# A nanobody against an archaeal PRC-barrel protein

The target was a PRC-barrel domain-containing protein from Archaea.

Target sequence: MLEEASELMGLQVYTSAGIYLGNVTNLVIDIDKKKVEGLFINETNPLLVEESKAVSVPFRWIQSIGDIIILRYFPKRVSSKKPAAKI

Starting nanobody, numbered sequentially along the chain: EVQLVESGGGVVQPGGSLRLSCAASGSIIGIQAMAWYRQAPGKQRELVALIASNGRSASADSVKGRFTISRVNAKDTVYLQMNSLRPEDTALYYCYMATRQGSRDDMYWGQGTLVTVSS

This is the structural model for those sequences.
């Protein structure tokens, strides 16, 4: 698992709608279980993530890995902070 | 209005090959990706392969090494080359297109082309 994880570094990540999210810059690893828990993307597409903030994507959200990574799920828009305002 | 029309489906023996085509027409702006999905009777629709606007792609593990998605840059056409076909590849194959214009996302589906792998 960990040896294969290096192949994920730098891959472009796309939503299931084919929208570019960002590149994998780091991995989130469970050291005790020696498993990749998630993908860390330092600079995100501002159309998907407010202010292009970094996100951590759970590994279970990956649908396919090839020349790119395709997620089975990603929120349509991720707020950098949850607004308290409600109509 | 965007329309997707698939072609190239048919009946083929195990180990055979088919090439699916999907022609897109209409006012097409902001293509993010095109893809092939498939659905066998009684099963959920599943991703087969996706090609992003930059030409990079990924395929489902079940077809990796056997199916190749490609797109001609000068045309709104996507292809699926299917080699080493197996009976479990029997399904209705759908073309898919995702577009984005500003904050508006749209997703389009074709009507499907049937692929039957049978001896």

Every structure and every judgement about binding here came from computation, and none from experiment.

## Small and exposed side chains in the CDRs

The first candidate carried A58V in CDR2, and it ranked far worse than the starting design. The nanobody's Ala58 had rested against the target's Ile70, whereas the valine variant could not be placed reliably on the target. The site probably had room for a methyl group and little more.

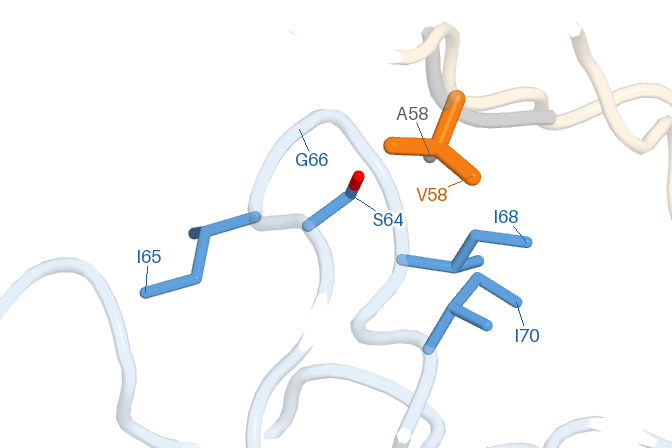
A58V near target residues Ile68 and Ile70, with the old side chain in gray, the new one in orange and the target in blue. Dashes in these pictures mark polar contacts in a single prediction; the description keeps to bonds found in a majority of the models.

With Q32R in CDR1, the modelled interface deteriorated. Gln32 had only grazed the target's Gly18, yet arginine left the binding position uncertain. A long, positively charged side chain may have been hard to accommodate beside that loop.

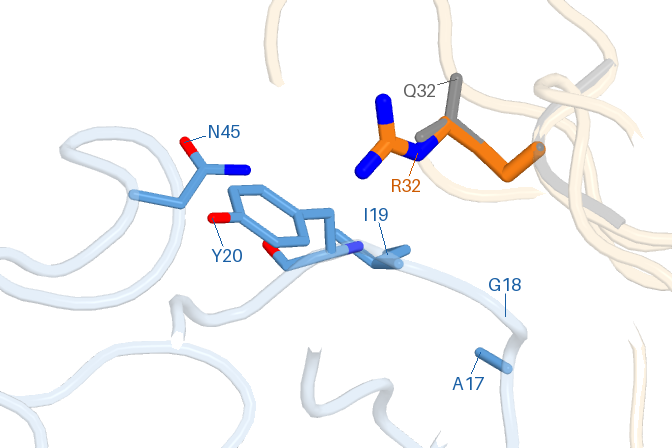
Q32R, laid onto the earlier design's pose, near target residues Gly18, Ile19 and Tyr20.

## CDR3 and the target's Gly18 loop

A98V in CDR3 improved the modelled interface and gave a new lead. Ala98 had scarcely reached the target's Ala17, but valine packed against Gly18, and the nanobody's Gln32 gained a hydrogen bond to the backbone of target Tyr20. Glycine has no side chain, so a neighbour can lie directly on its backbone, and valine's extra methyl groups probably filled that space.

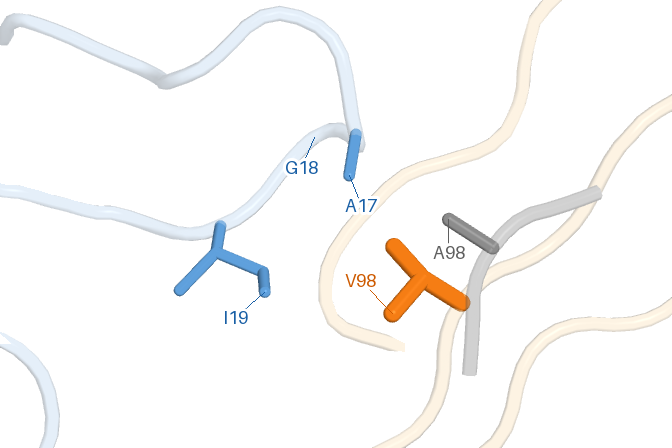
A98V beside target residues Ala17, Gly18 and Ile19.

Adding R100I, also in CDR3, produced a candidate that ranked better again, and it became the current lead. In the preceding model Arg100 had leaned on the target's Leu47, while isoleucine lay against both Leu47 and Ile19. The nanobody's Leu50 also regained a contact with target Ile70. A compact hydrocarbon presumably suited this nonpolar patch better than a flexible, charged chain.

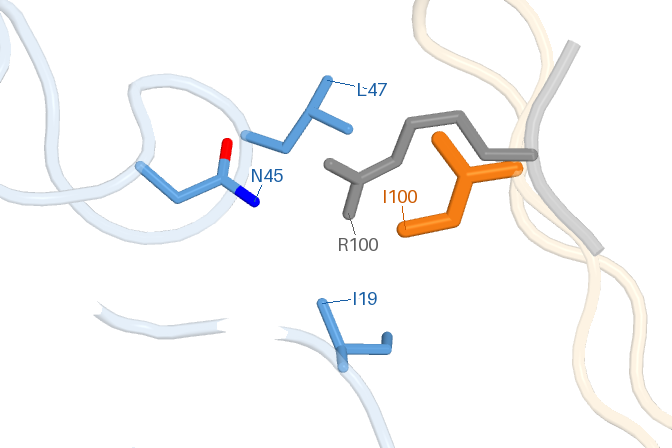
R100I with target residues Ile19, Asn45 and Leu47.

## The rim of the interface

The next candidate, Q32E, ranked worse than the current lead, which held A98V and R100I. In that lead Gln32 brushed target Tyr14, Gly18, Ile19 and Tyr20, and glutamate made a hydrogen bond to the Tyr20 backbone. Packing suffered elsewhere, however. The nanobody's Leu50 moved from target Ile70 to Tyr14, its Leu47 lost target Gln63, and its Ile100 lost target Ile19. Those losses may have outweighed the new bond.

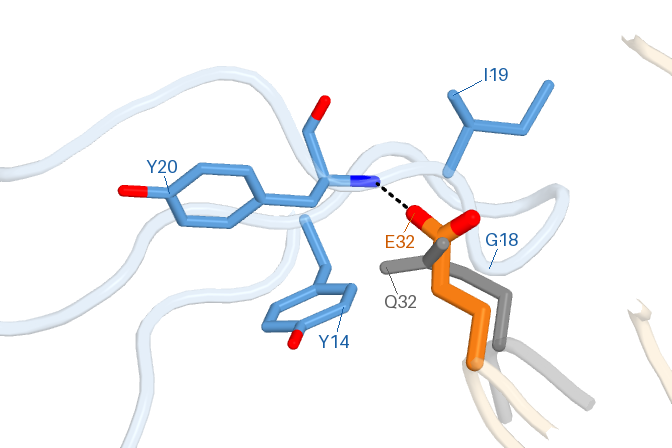
Q32E among target residues Tyr14, Gly18, Ile19 and Tyr20.

S103G in CDR3 left the ranking essentially unchanged and was not kept. Serine and glycine both made only glancing contact with the target's Leu47, which suggested that the hydroxyl contributed little.

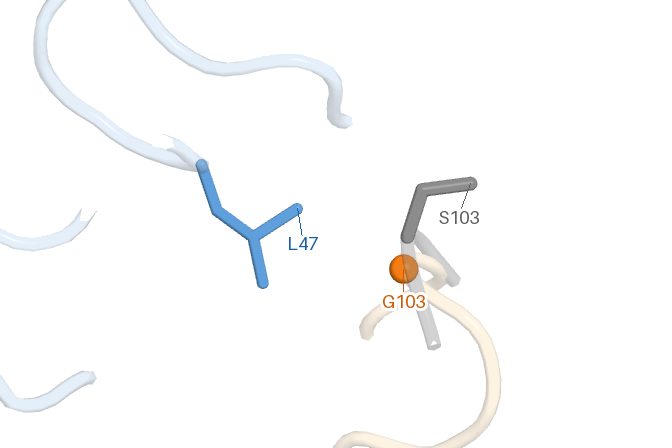
S103G near target Leu47, with the old binder laid onto the new pose.

## CDR2 and the flanking CDR1 and CDR3 contacts

The modelled interface deteriorated with S57M in CDR2. Like serine, methionine formed a main-chain hydrogen bond with the backbone of target Asp67, and the neighbouring Arg56 gained packing against target Ile68. These contacts did not explain the decline.

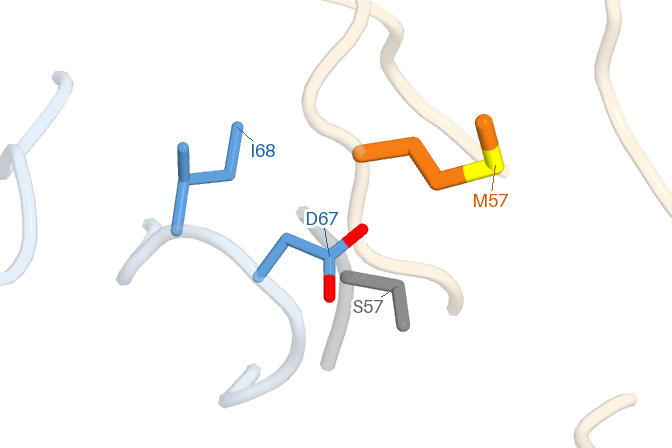
S57M beside target residues Asp67 and Ile68.

A candidate combining N54Q in CDR2 with V98T and D105F in CDR3 ranked worse. The longer Gln54 lost the hydrogen bond that asparagine had made to target Gln12. Thr98 stayed on target Gly18 and bonded to its backbone, while Phe105 extended aspartate's contact with target Ile19 to include Leu47. Elsewhere the nanobody's Gln32 gained packing on Tyr20, but its Ala33, Leu50 and Ile100 came away from Gly18, Ile70 and Ile19, respectively. No single substitution could be blamed.

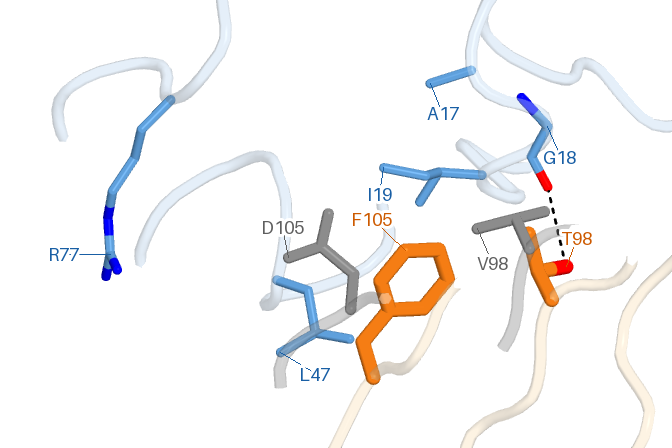
V98T and D105F with target residues Ala17, Gly18, Ile19 and Leu47.

S57V ranked far worse than the current lead. The backbone bond to target Asp67 survived and the nanobody's Arg56 again reached target Ile68, but Ile100, over in CDR3, lost target Ile19. Valine branches right beside the main chain, and that bulk may have disturbed the seating of the whole nanobody.

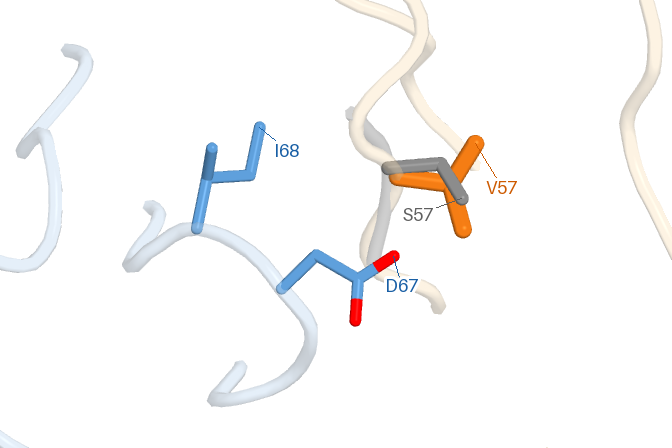
S57V next to target residues Asp67 and Ile68.

When Q32M, L50F and N54P were introduced together, the modelled interface deteriorated sharply. The original residues had supplied light contacts around target Gly18, packing on Ile70 and a hydrogen bond to Gln12, respectively, and the variant had no dependable binding position. Proline could not reproduce asparagine's side-chain bond, and phenylalanine added bulk, but their effects could not be separated here.

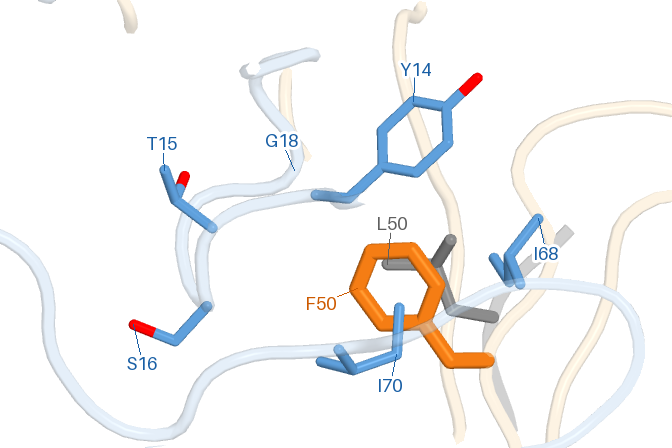
L50F, from the triple substitution, near target residues Tyr14, Gly18, Ile68 and Ile70.

S57I also ranked far worse. Serine had paired its backbone with that of target Asp67, but with isoleucine the model settled on no convincing complex. Isoleucine shares valine's branch next to the backbone, and both did more harm than methionine, so bulk close to the main chain seemed especially costly.

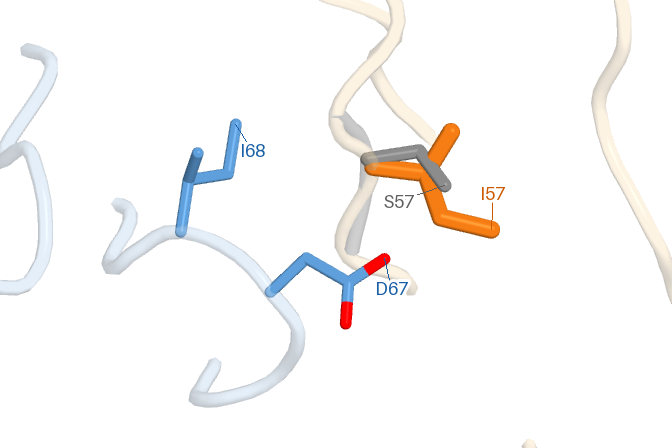
S57I with target residues Asp67 and Ile68.

L50E in CDR2 caused a large deterioration of the modelled interface. Leu50 had packed on the target's Ile70, and with glutamate the placement of the nanobody became unreliable. A carboxylate at this nonpolar contact would probably have had to shed water with no charged partner to compensate.

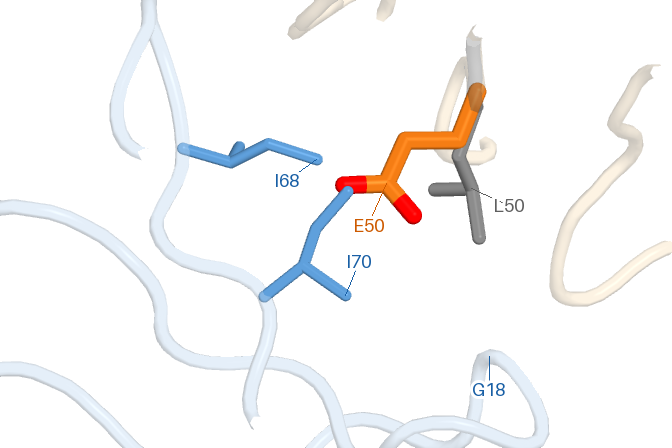
L50E, laid onto the earlier design's pose, near target residues Gly18, Ile68 and Ile70.

Removing a CDR1 side chain with Q32G made little difference to the ranking, and the current lead stood. Gln32's light contacts with target Tyr14 and the stretch from Gly18 to Tyr20 disappeared, and glycine made no lasting contact of its own. Glutamine had evidently been contributing little.

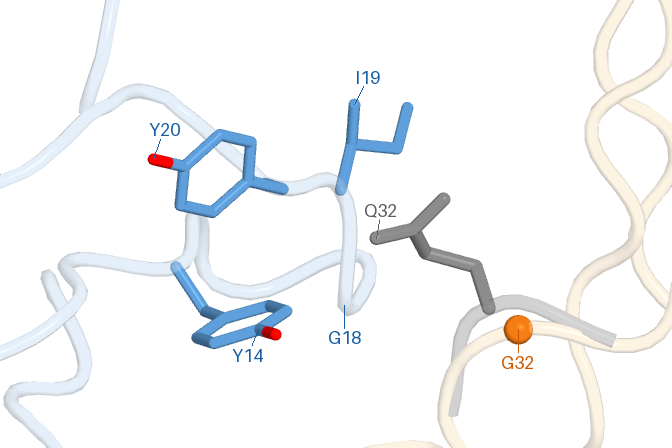
Q32G near target residues Tyr14, Gly18, Ile19 and Tyr20.

N54S, S57R and S103D together ranked worse. The shorter Ser54 gave up the hydrogen bond to target Gln12, and Asp103 remained at the fringe of target Leu47. Arg57 kept the backbone pairing with target Asp67 and added a further bond to that residue, while the nanobody's Arg56 packed on Ile68. The lost Gln12 bond and the larger residue 57 were both plausible causes.

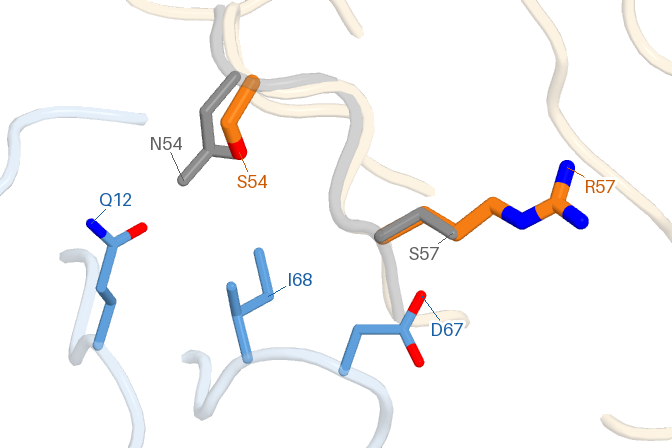
S57R and N54S with target residues Gln12, Asp67 and Ile68.

On its own, L50F ranked far worse. Leucine's packing against target Ile70 gave way to a model with no trustworthy arrangement of the two proteins, so this substitution alone could have accounted for the result with Q32M and N54P. Alongside L50E, it suggested that the site needed a side chain that was both nonpolar and no bulkier than leucine.

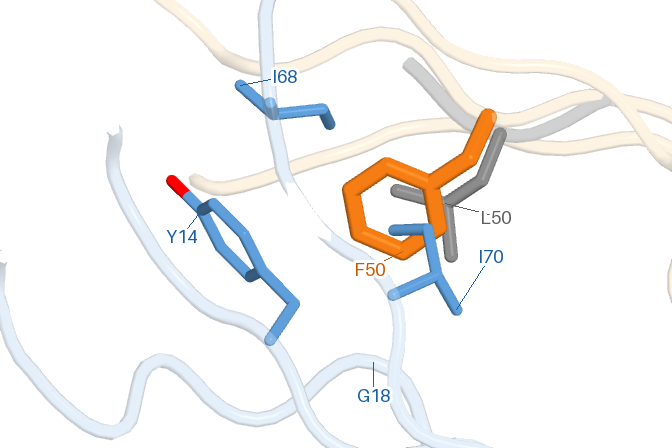
L50F near target residues Tyr14, Gly18, Ile68 and Ile70.

## The surface around target Gly18 and Ile19

With V98K, the modelled interface deteriorated greatly. Lysine retained valine's contact with target Gly18 and reached Ile19, but the nanobody's Ile100 and Asp105 both lost Ile19, and its Leu50 shifted from target Ile70 to Tyr14. The long, charged chain appeared to make its contact at the expense of its neighbours.

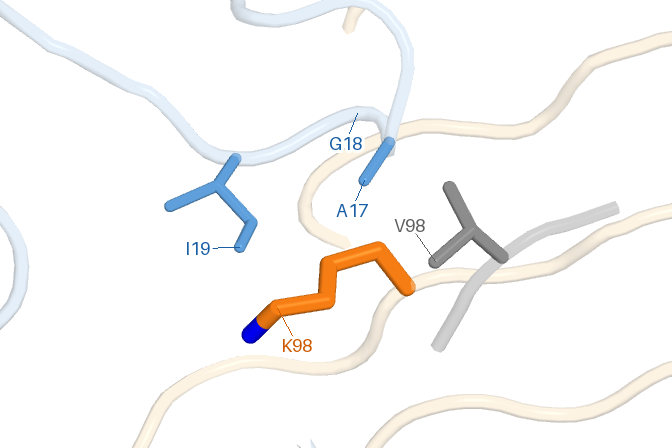
V98K against target residues Ala17, Gly18 and Ile19.

Three CDR3 substitutions, V98N, D105I and M107I, gave a candidate that ranked worse. Asn98 exchanged valine's packing on target Gly18 for a bond to its backbone and contact with Ile19. Ile105 touched target Ile19 and Leu47, while Ile107 lost methionine's contact with Ala17. The nanobody shifted, drawing its Gln32 closer to the stretch from Gly18 to Tyr20, while its Ala33, Leu50 and Ile100 lost Gly18, Ile70 and Ile19. The same packing had been lost in the candidate containing D105F, though neither candidate isolated a cause.

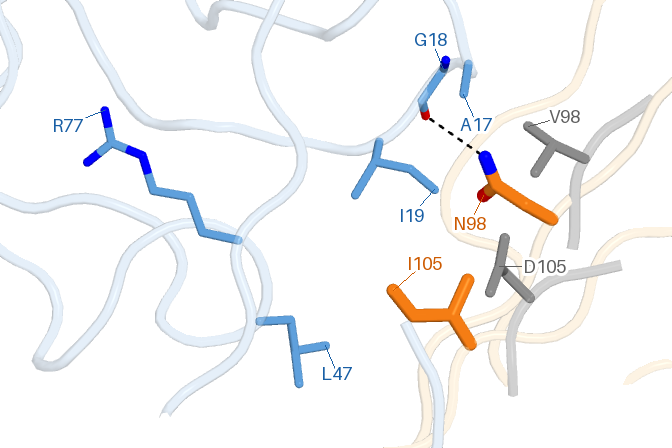
V98N and D105I with target residues Ala17, Gly18, Ile19 and Leu47.

Combining Q32E, D105T and M107I improved the modelled interface, and all three were carried forward in a new lead. Glu32 replaced glutamine's glancing contacts with packing on target Ile19 and a hydrogen bond to the Tyr20 backbone. Thr105 kept aspartate's contact with Ile19, Ile107 again left target Ala17, and the surrounding packing held. Since Q32E alone had ranked worse, the gain belonged to the combination. One possibility was that removing the negative charge of Asp105 made glutamate easier to accommodate near the same target residue.

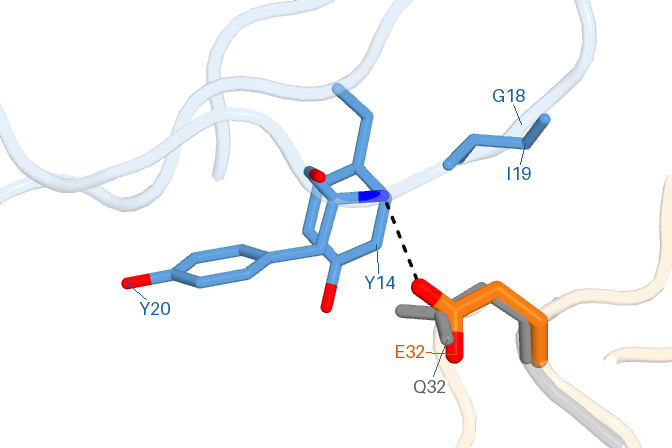
Q32E, from the triple substitution, with target residues Tyr14, Gly18, Ile19 and Tyr20.

V98T, made on this lead, ranked far worse. Threonine formed a hydrogen bond to the backbone of target Gly18 but lost valine's packing there, while the nanobody's Glu32 gained contact with target Tyr14. The two side chains have nearly the same shape, with a hydroxyl in place of one methyl group, so the result pointed to a preference for a nonpolar surface at this position.

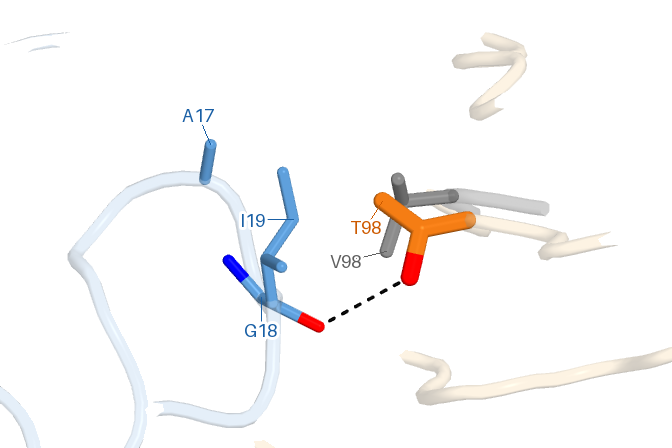
V98T beside target residues Ala17, Gly18 and Ile19.

## What the target wants from a binder

The best design overall carried Q32E, A98V, R100I, D105T and M107I. It ranked far better than the starting nanobody, and its interface was predicted with confidence.

Final sequence: EVQLVESGGGVVQPGGSLRLSCAASGSIIGIEAMAWYRQAPGKQRELVALIASNGRSASADSVKGRFTISRVNAKDTVYLQMNSLRPEDTALYYCYMVTIQGSRTDIYWGQGTLVTVSS

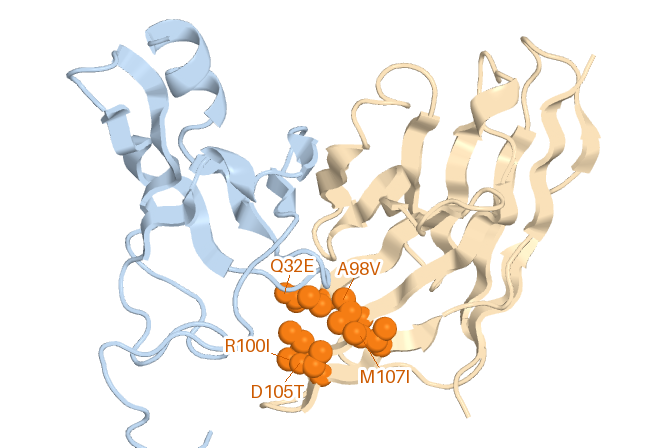
The final complex, with the target in pale blue, the nanobody in pale orange and the side chains that differ from the start as orange spheres.

Against the target's Gly18 loop, the predictions favored compact, nonpolar side chains: Val98 on Gly18, and Ile100 across Ile19 and Leu47. Polar or charged residues at nanobody position 98 appeared only in candidates that ranked worse, even when they added a hydrogen bond. Glu32 was favored only in company with Thr105 and Ile107, arginine at position 32 was disfavored, and position 103 tolerated the loss of its side chain.

In CDR2, the predictions favored keeping the existing fit. Leu50 and Ala58 packed on target Ile70, Ser57 paired with the Asp67 backbone, and Asn54 bonded to Gln12, although Asn54 was never changed alone. The substitutions to avoid were a charge or an aromatic ring at position 50 and larger residues at 57 or 58, especially those branched beside the backbone.

Several untested nanobody residues completed the final model. Ala33 lay on target Gly18, Ala52 on Tyr14, Arg56 on Asp67, and the framework's Leu47 on Gln63 and Ile70. Tyr37, Lys64 and Tyr96 bonded to the backbones of target Ser16, Ile65 and Ala17, respectively. Overall, the predictions favored close nonpolar packing on both the Gly18 loop and Ile70, and new contacts did not pay when they loosened that packing.